The target, cobalamin biosynthesis protein CbiX from a Planctomycetota bacterium (possibly a single domain of it): MLGILLVDHGSRRAEANAQLDDMAARVARLLPPGTPLATAHLDVCAPTIADGIAVLLARGCDELRVLLYFLSDGRHVREDIPGLVRAALAAHPQVRWSMGGALGPDDVLAQLMLARAGITPASSPP

The starting design, an 88-residue minibinder: GEELREAARERARRLMELMREAKAAGDTALFRAYYRQAMAVFYRYLVAEGLEGEADELYDYFKENLDKMNNDEEERYAEELYRRYFEQ

The site on the target combines loops, including H9 to R12 and L42 to A46, with a helical stretch from R75 to A87. It offers nonpolar surface at L42, V44, C45, L84 and A87, bordered by charged residues such as R12, D43, D51, R75, D80 and R86. The binder meets it mainly with its second and third helices.

All structures and outcomes here are computed, and none is measured. Each step applies one or more replacements to the binder and compares the result with the running best, initially the starting design.

## Step 1: positions 33, 59 and 60

Together, A33F, Y59F and D60E are predicted to be strongly deleterious, and the variant has no reliable pose. In the starting design, A33 lies against target G83 and L84, Y59 hydrogen-bonds to target D43, and D60 pairs with target R12. Phenylalanine may crowd position 33, and at 59 it lacks the hydroxyl, but these effects cannot be separated.

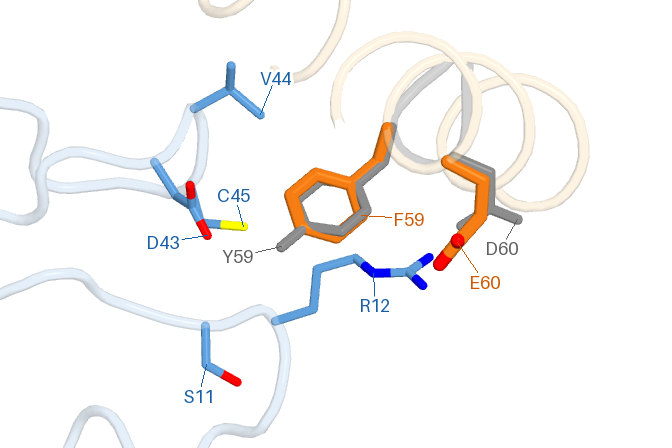
Y59F and D60E overlaid on the earlier pose near target R12, D43 and V44, with old side chains gray, new ones orange and target residues blue. Dashes in these pictures mark polar contacts in a single prediction; a bond that most other predictions lack is treated as absent in the text.

## Step 2: positions 30, 43 and 62

The combination L30I, Y43F and F62K is predicted to be strongly deleterious, again without a trustworthy pose. L30 normally touches target A87, while Y43 and F62 both cover target V44. Putting a charged lysine beside that valine is the most drastic change and a plausible cause.

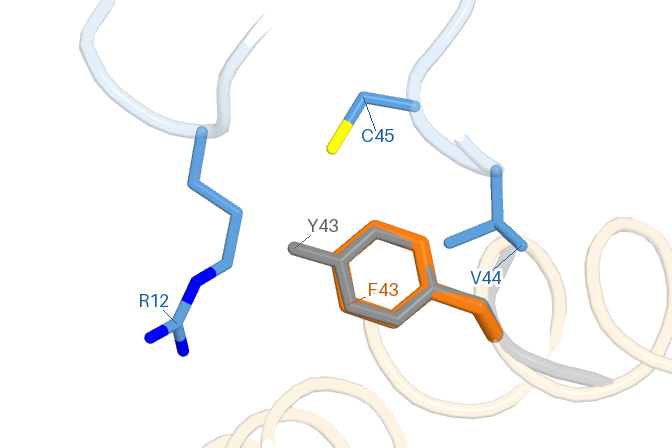
Y43F overlaid on the earlier pose, with target R12, V44 and C45.

## Step 3: positions 30, 34 and 59

L30F, Y34K and Y59V are predicted to be highly deleterious as a set. No convincing complex emerges. The replacements alter both residues resting on target A87 and remove the ring that spans target R12, D43 and V44, so both ends of the interface may suffer.

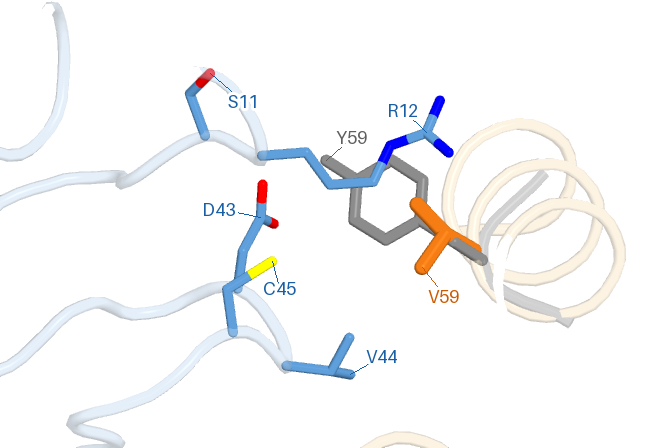
Y59V overlaid on the earlier pose, with target R12, D43 and V44.

## Step 4: positions 36 and 40

Pairing R36E with A40M is predicted to be strongly deleterious and leaves the pose uncertain. R36 forms a salt bridge with target D80, which glutamate would be expected to repel. Methionine also adds bulk where the small A40 meets target V44.

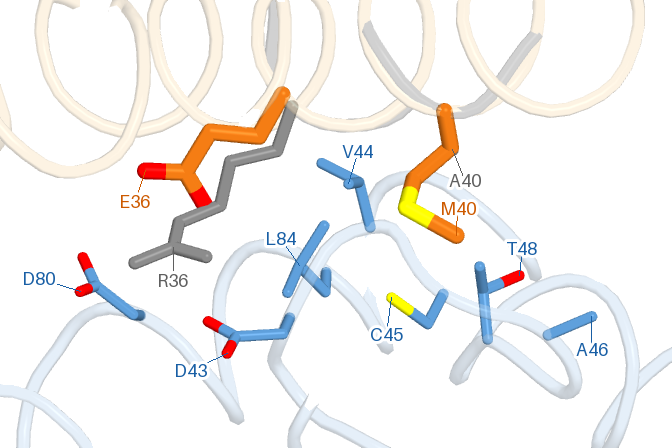
R36E and A40M overlaid on the earlier pose, with target V44, D80 and L84.

## Step 5: positions 33, 39 and 62

With A33V, M39E and F62L, the change is predicted to be severely deleterious, and the binder cannot be placed reliably. Valine adds branching against target G83 and L84. Beside target V44, the lightly touching M39 becomes an acid and F62 loses its ring. Any of these could spoil the fit.

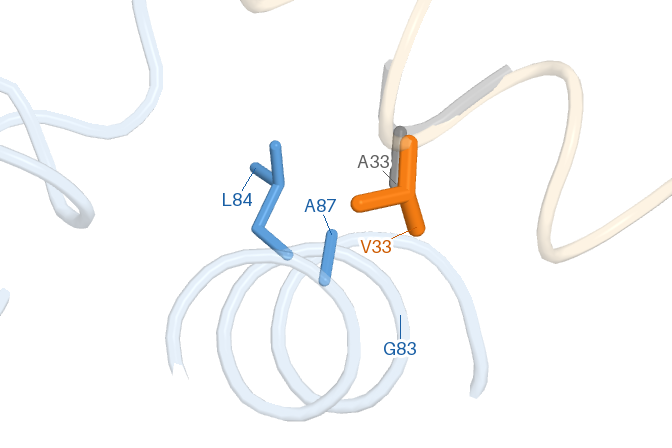
A33V overlaid on the earlier pose, with target G83, L84 and A87.

## Step 6: position 36

R36V alone is predicted to be deleterious. Arginine lies along target L42, D80 and L84, hydrogen-bonding to the L42 backbone and pairing with D80. Valine retains only L84, suggesting that it is too short for this space. Binder D67 also loses its salt bridge to target R75 and approaches the like-charged target D80.

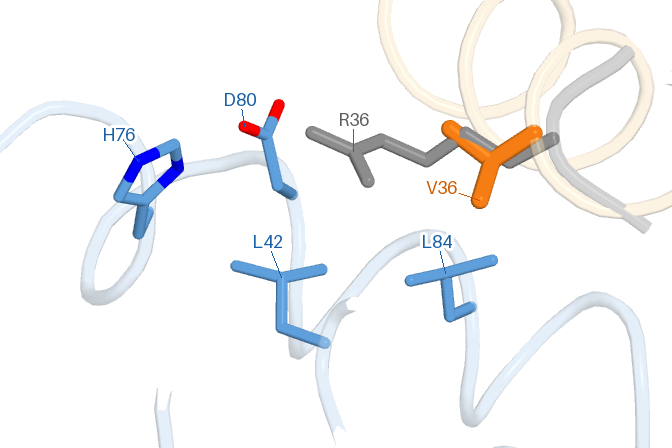
R36V with target L42, H76, D80 and L84.

## Step 7: position 36

R36M is predicted to be strongly beneficial, and the variant becomes the running best. Methionine gives up arginine's hydrogen bond and salt bridge, as valine does, but keeps the contacts with target L42, D80 and L84. The likely lesson is that this partly nonpolar spot needs reach more than charge.

Elsewhere, binder R32 settles against target D80 and binder L66 against target H76. The improvement comes even though binder K63 and D67 lose their salt bridges to target D43 and R75, and D67 moves near target D80.

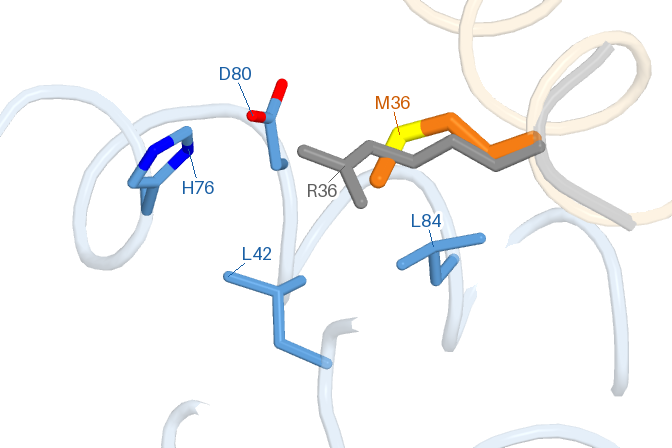
R36M with target L42, H76, D80 and L84.

## Step 8: position 67

On this new background, D67I is predicted to be deleterious. It removes a negative charge near target D80, but isoleucine finds no lasting partner. Binder Y59 and K63 actually gain contacts with target D43, so the contacts do not explain the decline.

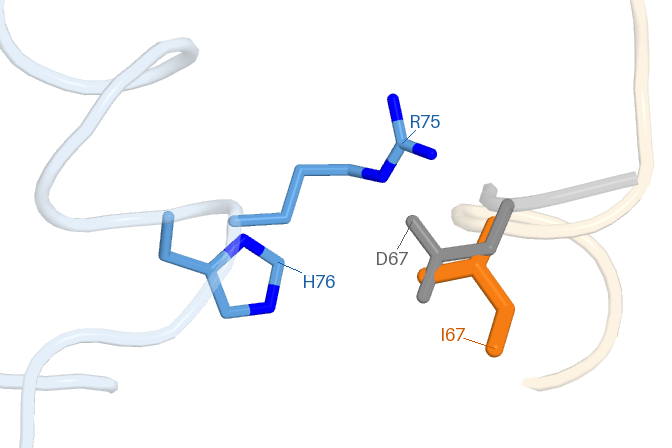
D67I with target R75 and H76.

## Step 9: positions 36, 60 and 67

M36W, D60S and D67L are jointly predicted to be deleterious. Tryptophan keeps methionine's contacts and hydrogen-bonds to the target L42 backbone, while L67 reaches target R75. However, S60 loses the salt bridge to target R12, and binder R32, Y59 and L66 slip away from target D80, C45 and H76, respectively. These losses may outweigh the gains.

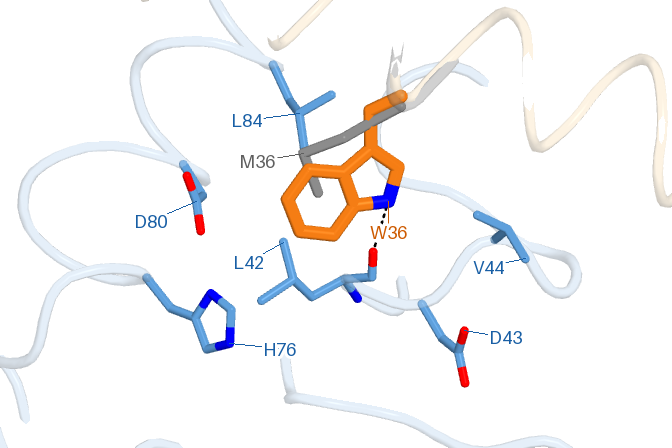
M36W with target L42, D80, L84 and neighbouring residues.

## Step 10: positions 33 and 40

A33S with A40N is predicted to be strongly deleterious, yielding no dependable pose. The alanines face target G83 and L84, and target V44, respectively. Polar groups there would probably shed water without finding good hydrogen-bond partners.

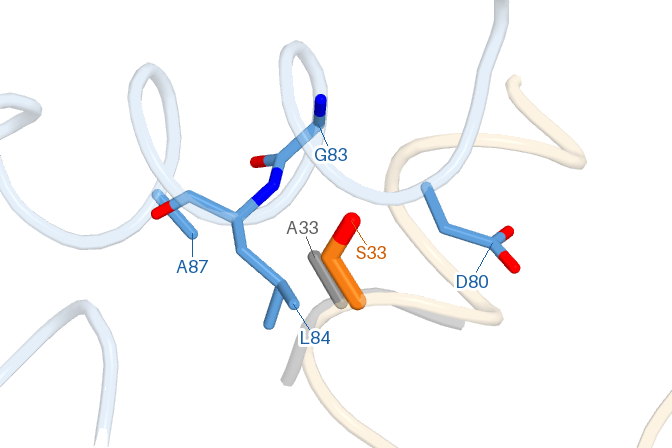
A33S with target D80, G83, L84 and A87.

## Step 11: positions 37 and 66

The pair Q37R and L66M is predicted to be deleterious. Like glutamine, R37 only grazes target A50, L84, A87 and A88, and M66 keeps leucine's contact with target H76. A positive charge may suit that nonpolar rim poorly, but the contacts reveal no clear cause.

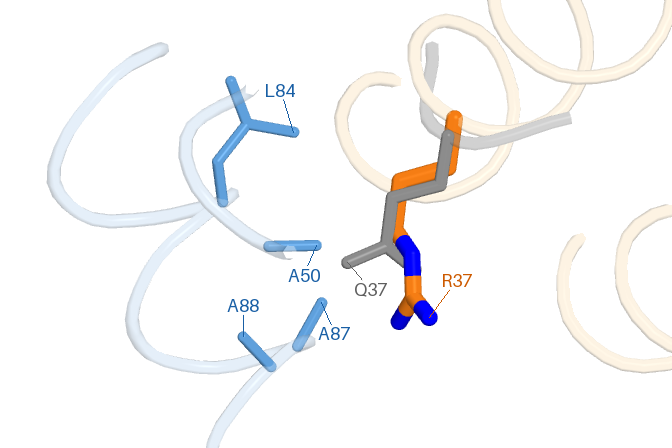
Q37R with target A50, L84, A87 and A88.

## Step 12: positions 30, 59 and 67

Introducing L30V, Y59K and D67N is predicted to be highly deleterious, with no credible pose. Valine shortens the side chain facing target A87, and asparagine removes the charge near target D80. Lysine replaces the ring covering target R12, V44 and C45, and might be repelled by that arginine.

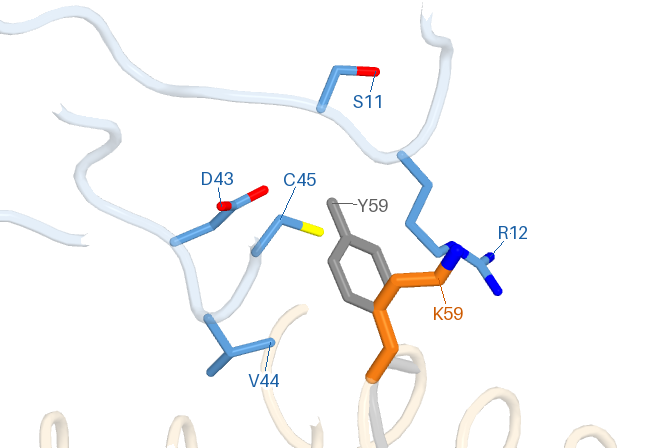
Y59K overlaid on the earlier pose, with target R12, D43, V44 and C45.

## Step 13: positions 33, 36 and 40

A33P, M36E and A40Q are predicted to be severely deleterious, and the placement is unresolved. All lie on the contact face of the binder's second helix. Proline can disrupt that helix, glutamate faces the acidic target D80, and glutamine brings polarity to target V44.

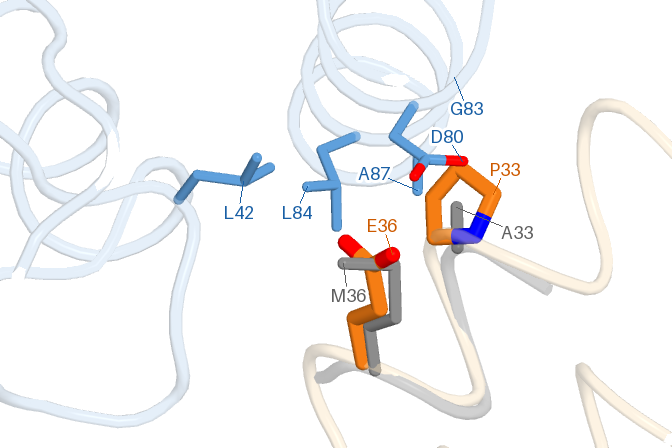
A33P and M36E overlaid on the earlier pose, with target L42, D80, G83 and L84.

## Step 14: positions 33 and 60

Combining A33M and D60N is predicted to be strongly deleterious. No reliable pose remains. Methionine may be too long where the binder's helix passes target G83, and neutral asparagine cannot maintain the salt bridge with target R12.

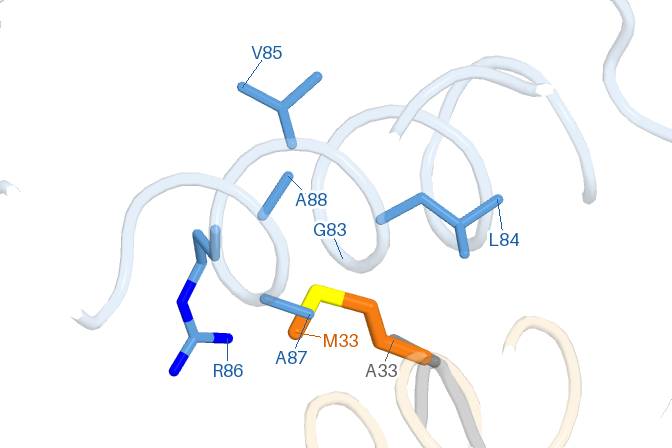
A33M with target G83 to A88.

## Step 15: positions 11, 59 and 67

R11L, Y59M and D67L are predicted to be highly deleterious, once more without a dependable pose. R11, in the binder's first helix, has no lasting target contact, and D67 lies near target D80. Losing the ring of Y59 and its hydrogen bond to target D43 is the more obvious suspect, although it is not isolated.

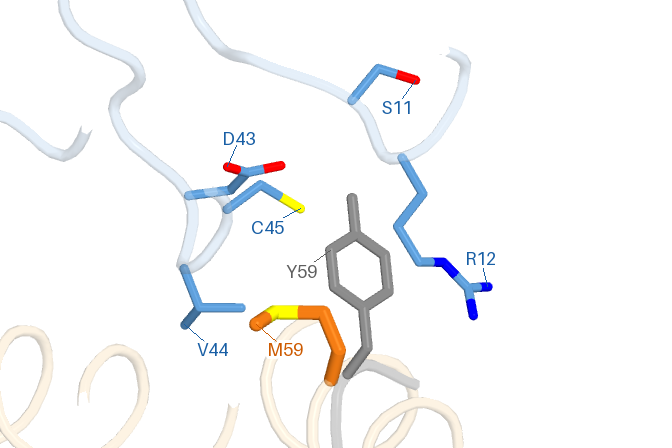
Y59M overlaid on the earlier pose, with target R12, D43, V44 and C45.

## Step 16: positions 29, 36 and 63

The set A29I, M36Q and K63M is predicted to be strongly deleterious. I29 brushes target E79, G83 and R86, and M63 lies more firmly against target H9 and D43. Q36, however, touches only target L84, losing L42 and D80, and binder R32 also leaves target D80. Glutamine is about as long as methionine, so length alone is probably insufficient at position 36.

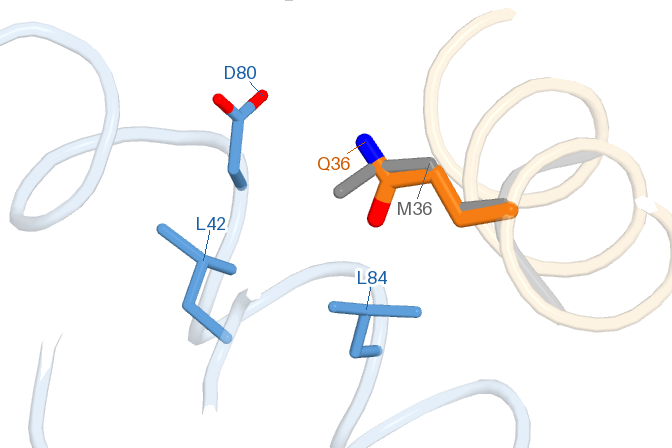
M36Q with target L42, D80 and L84.

## Step 17: positions 28 and 66

T28R with L66M is predicted to be beneficial, and both carry forward into the running best. Neither threonine nor arginine at 28 makes a lasting target contact. M66 stays against target H76, and binder Y59 gains packing against target D43. Those last two features also appear in step 11, so they do not explain the improvement, and neither replacement can take sole credit.

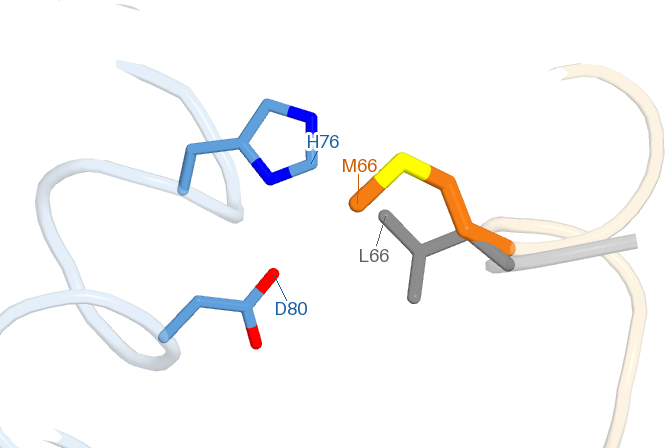
L66M with target H76 and D80.

## Step 18: positions 29, 37 and 63

A29I, Q37N and K63E together are predicted to be beneficial, and all join the running best. Where alanine only grazes target R86, I29 rests against target E79, and binder R28 now forms a salt bridge with E79 too. N37 remains peripheral. E63 keeps a hydrogen bond to target H9, although it sits near the like-charged target D43. The new grip on E79 plausibly accounts for the gain, but the replacements are not separated.

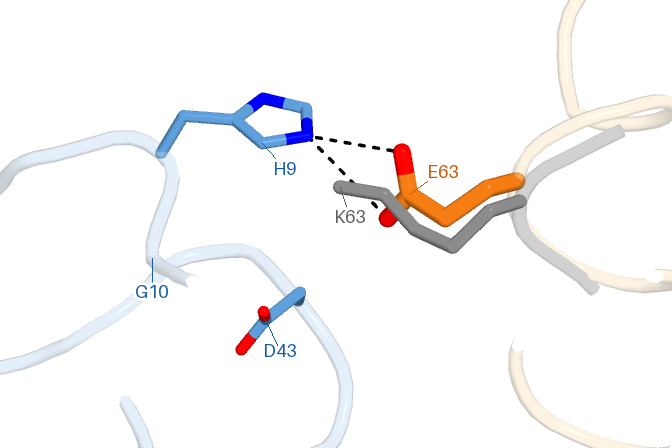
K63E with target H9, G10 and D43.

## Step 19: positions 29, 33 and 56

I29Q, A33M and D56F are predicted to be strongly deleterious, and the binder adopts a different pose. Q29 leaves target E79 and merely brushes target G34. M33 lies against target A24, A25 and L37 instead of G83 and L84, while F56 loses the salt bridge to target R12. Crowding at 33 and the lost charge pair may both disfavor the original site.

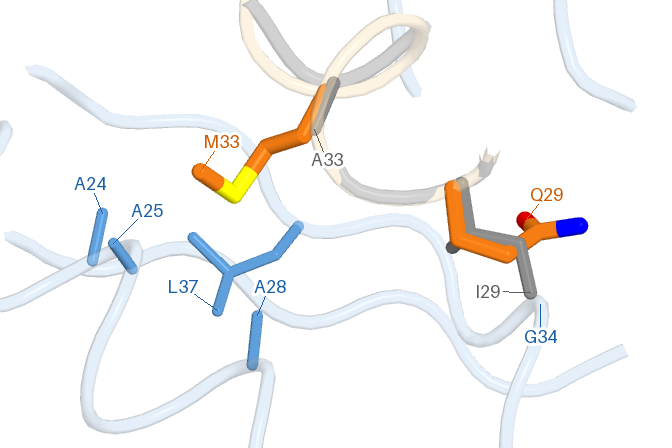
A33M and I29Q with target A24, A25, G34 and L37, the old binder overlaid on the new pose.

## The final design

The overall best comes from step 18 and carries T28R, A29I, R36M, Q37N, K63E and L66M. It is predicted to be far better than the start, with a confidently modelled interface.

Its sequence: GEELREAARERARRLMELMREAKAAGDRILFRAYYMNAMAVFYRYLVAEGLEGEADELYDYFEENMDKMNNDEEERYAEELYRRYFEQ

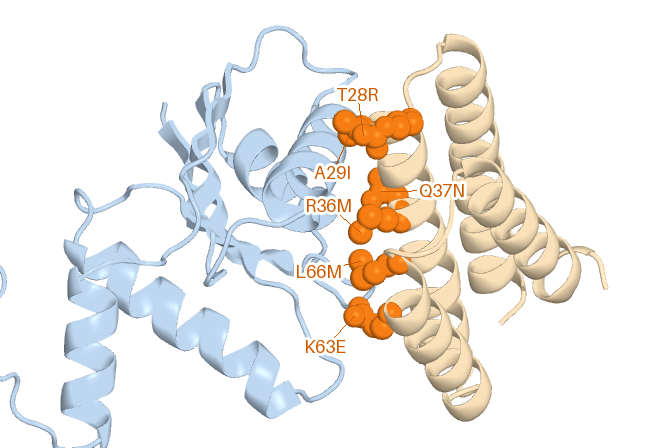
The whole final complex, with the target pale blue, the binder pale orange and side chains that differ from the start as orange spheres.

## What this target wants

The predictions favor a long, flexible, nonpolar side chain at binder position 36, lying across target L42, D80 and L84. This is the best-supported preference, because single replacements show methionine outperforming arginine, and valine falling behind both.

Around it, they favor small alanines at binder positions 33 and 40, aromatic Y43, Y59 and F62 over target V44, and L30 and Y34 against target A87. Every variant altering these fares much worse, though always with several replacements at once.

At the edges, the favored design pairs binder D56 and D60 with target R12, D27 with target R86, R32 with target D80, R44 with target D51, and D67 with target R75. Binder R28 and I29 engage target E79, E63 hydrogen-bonds to target H9, and M66 covers target H76.

The predictions argue against short, acidic or amide side chains at binder position 36, added bulk or polarity at 33 and 40, loss of tyrosine at 59, removal of the acids facing target R12, and isoleucine at 67.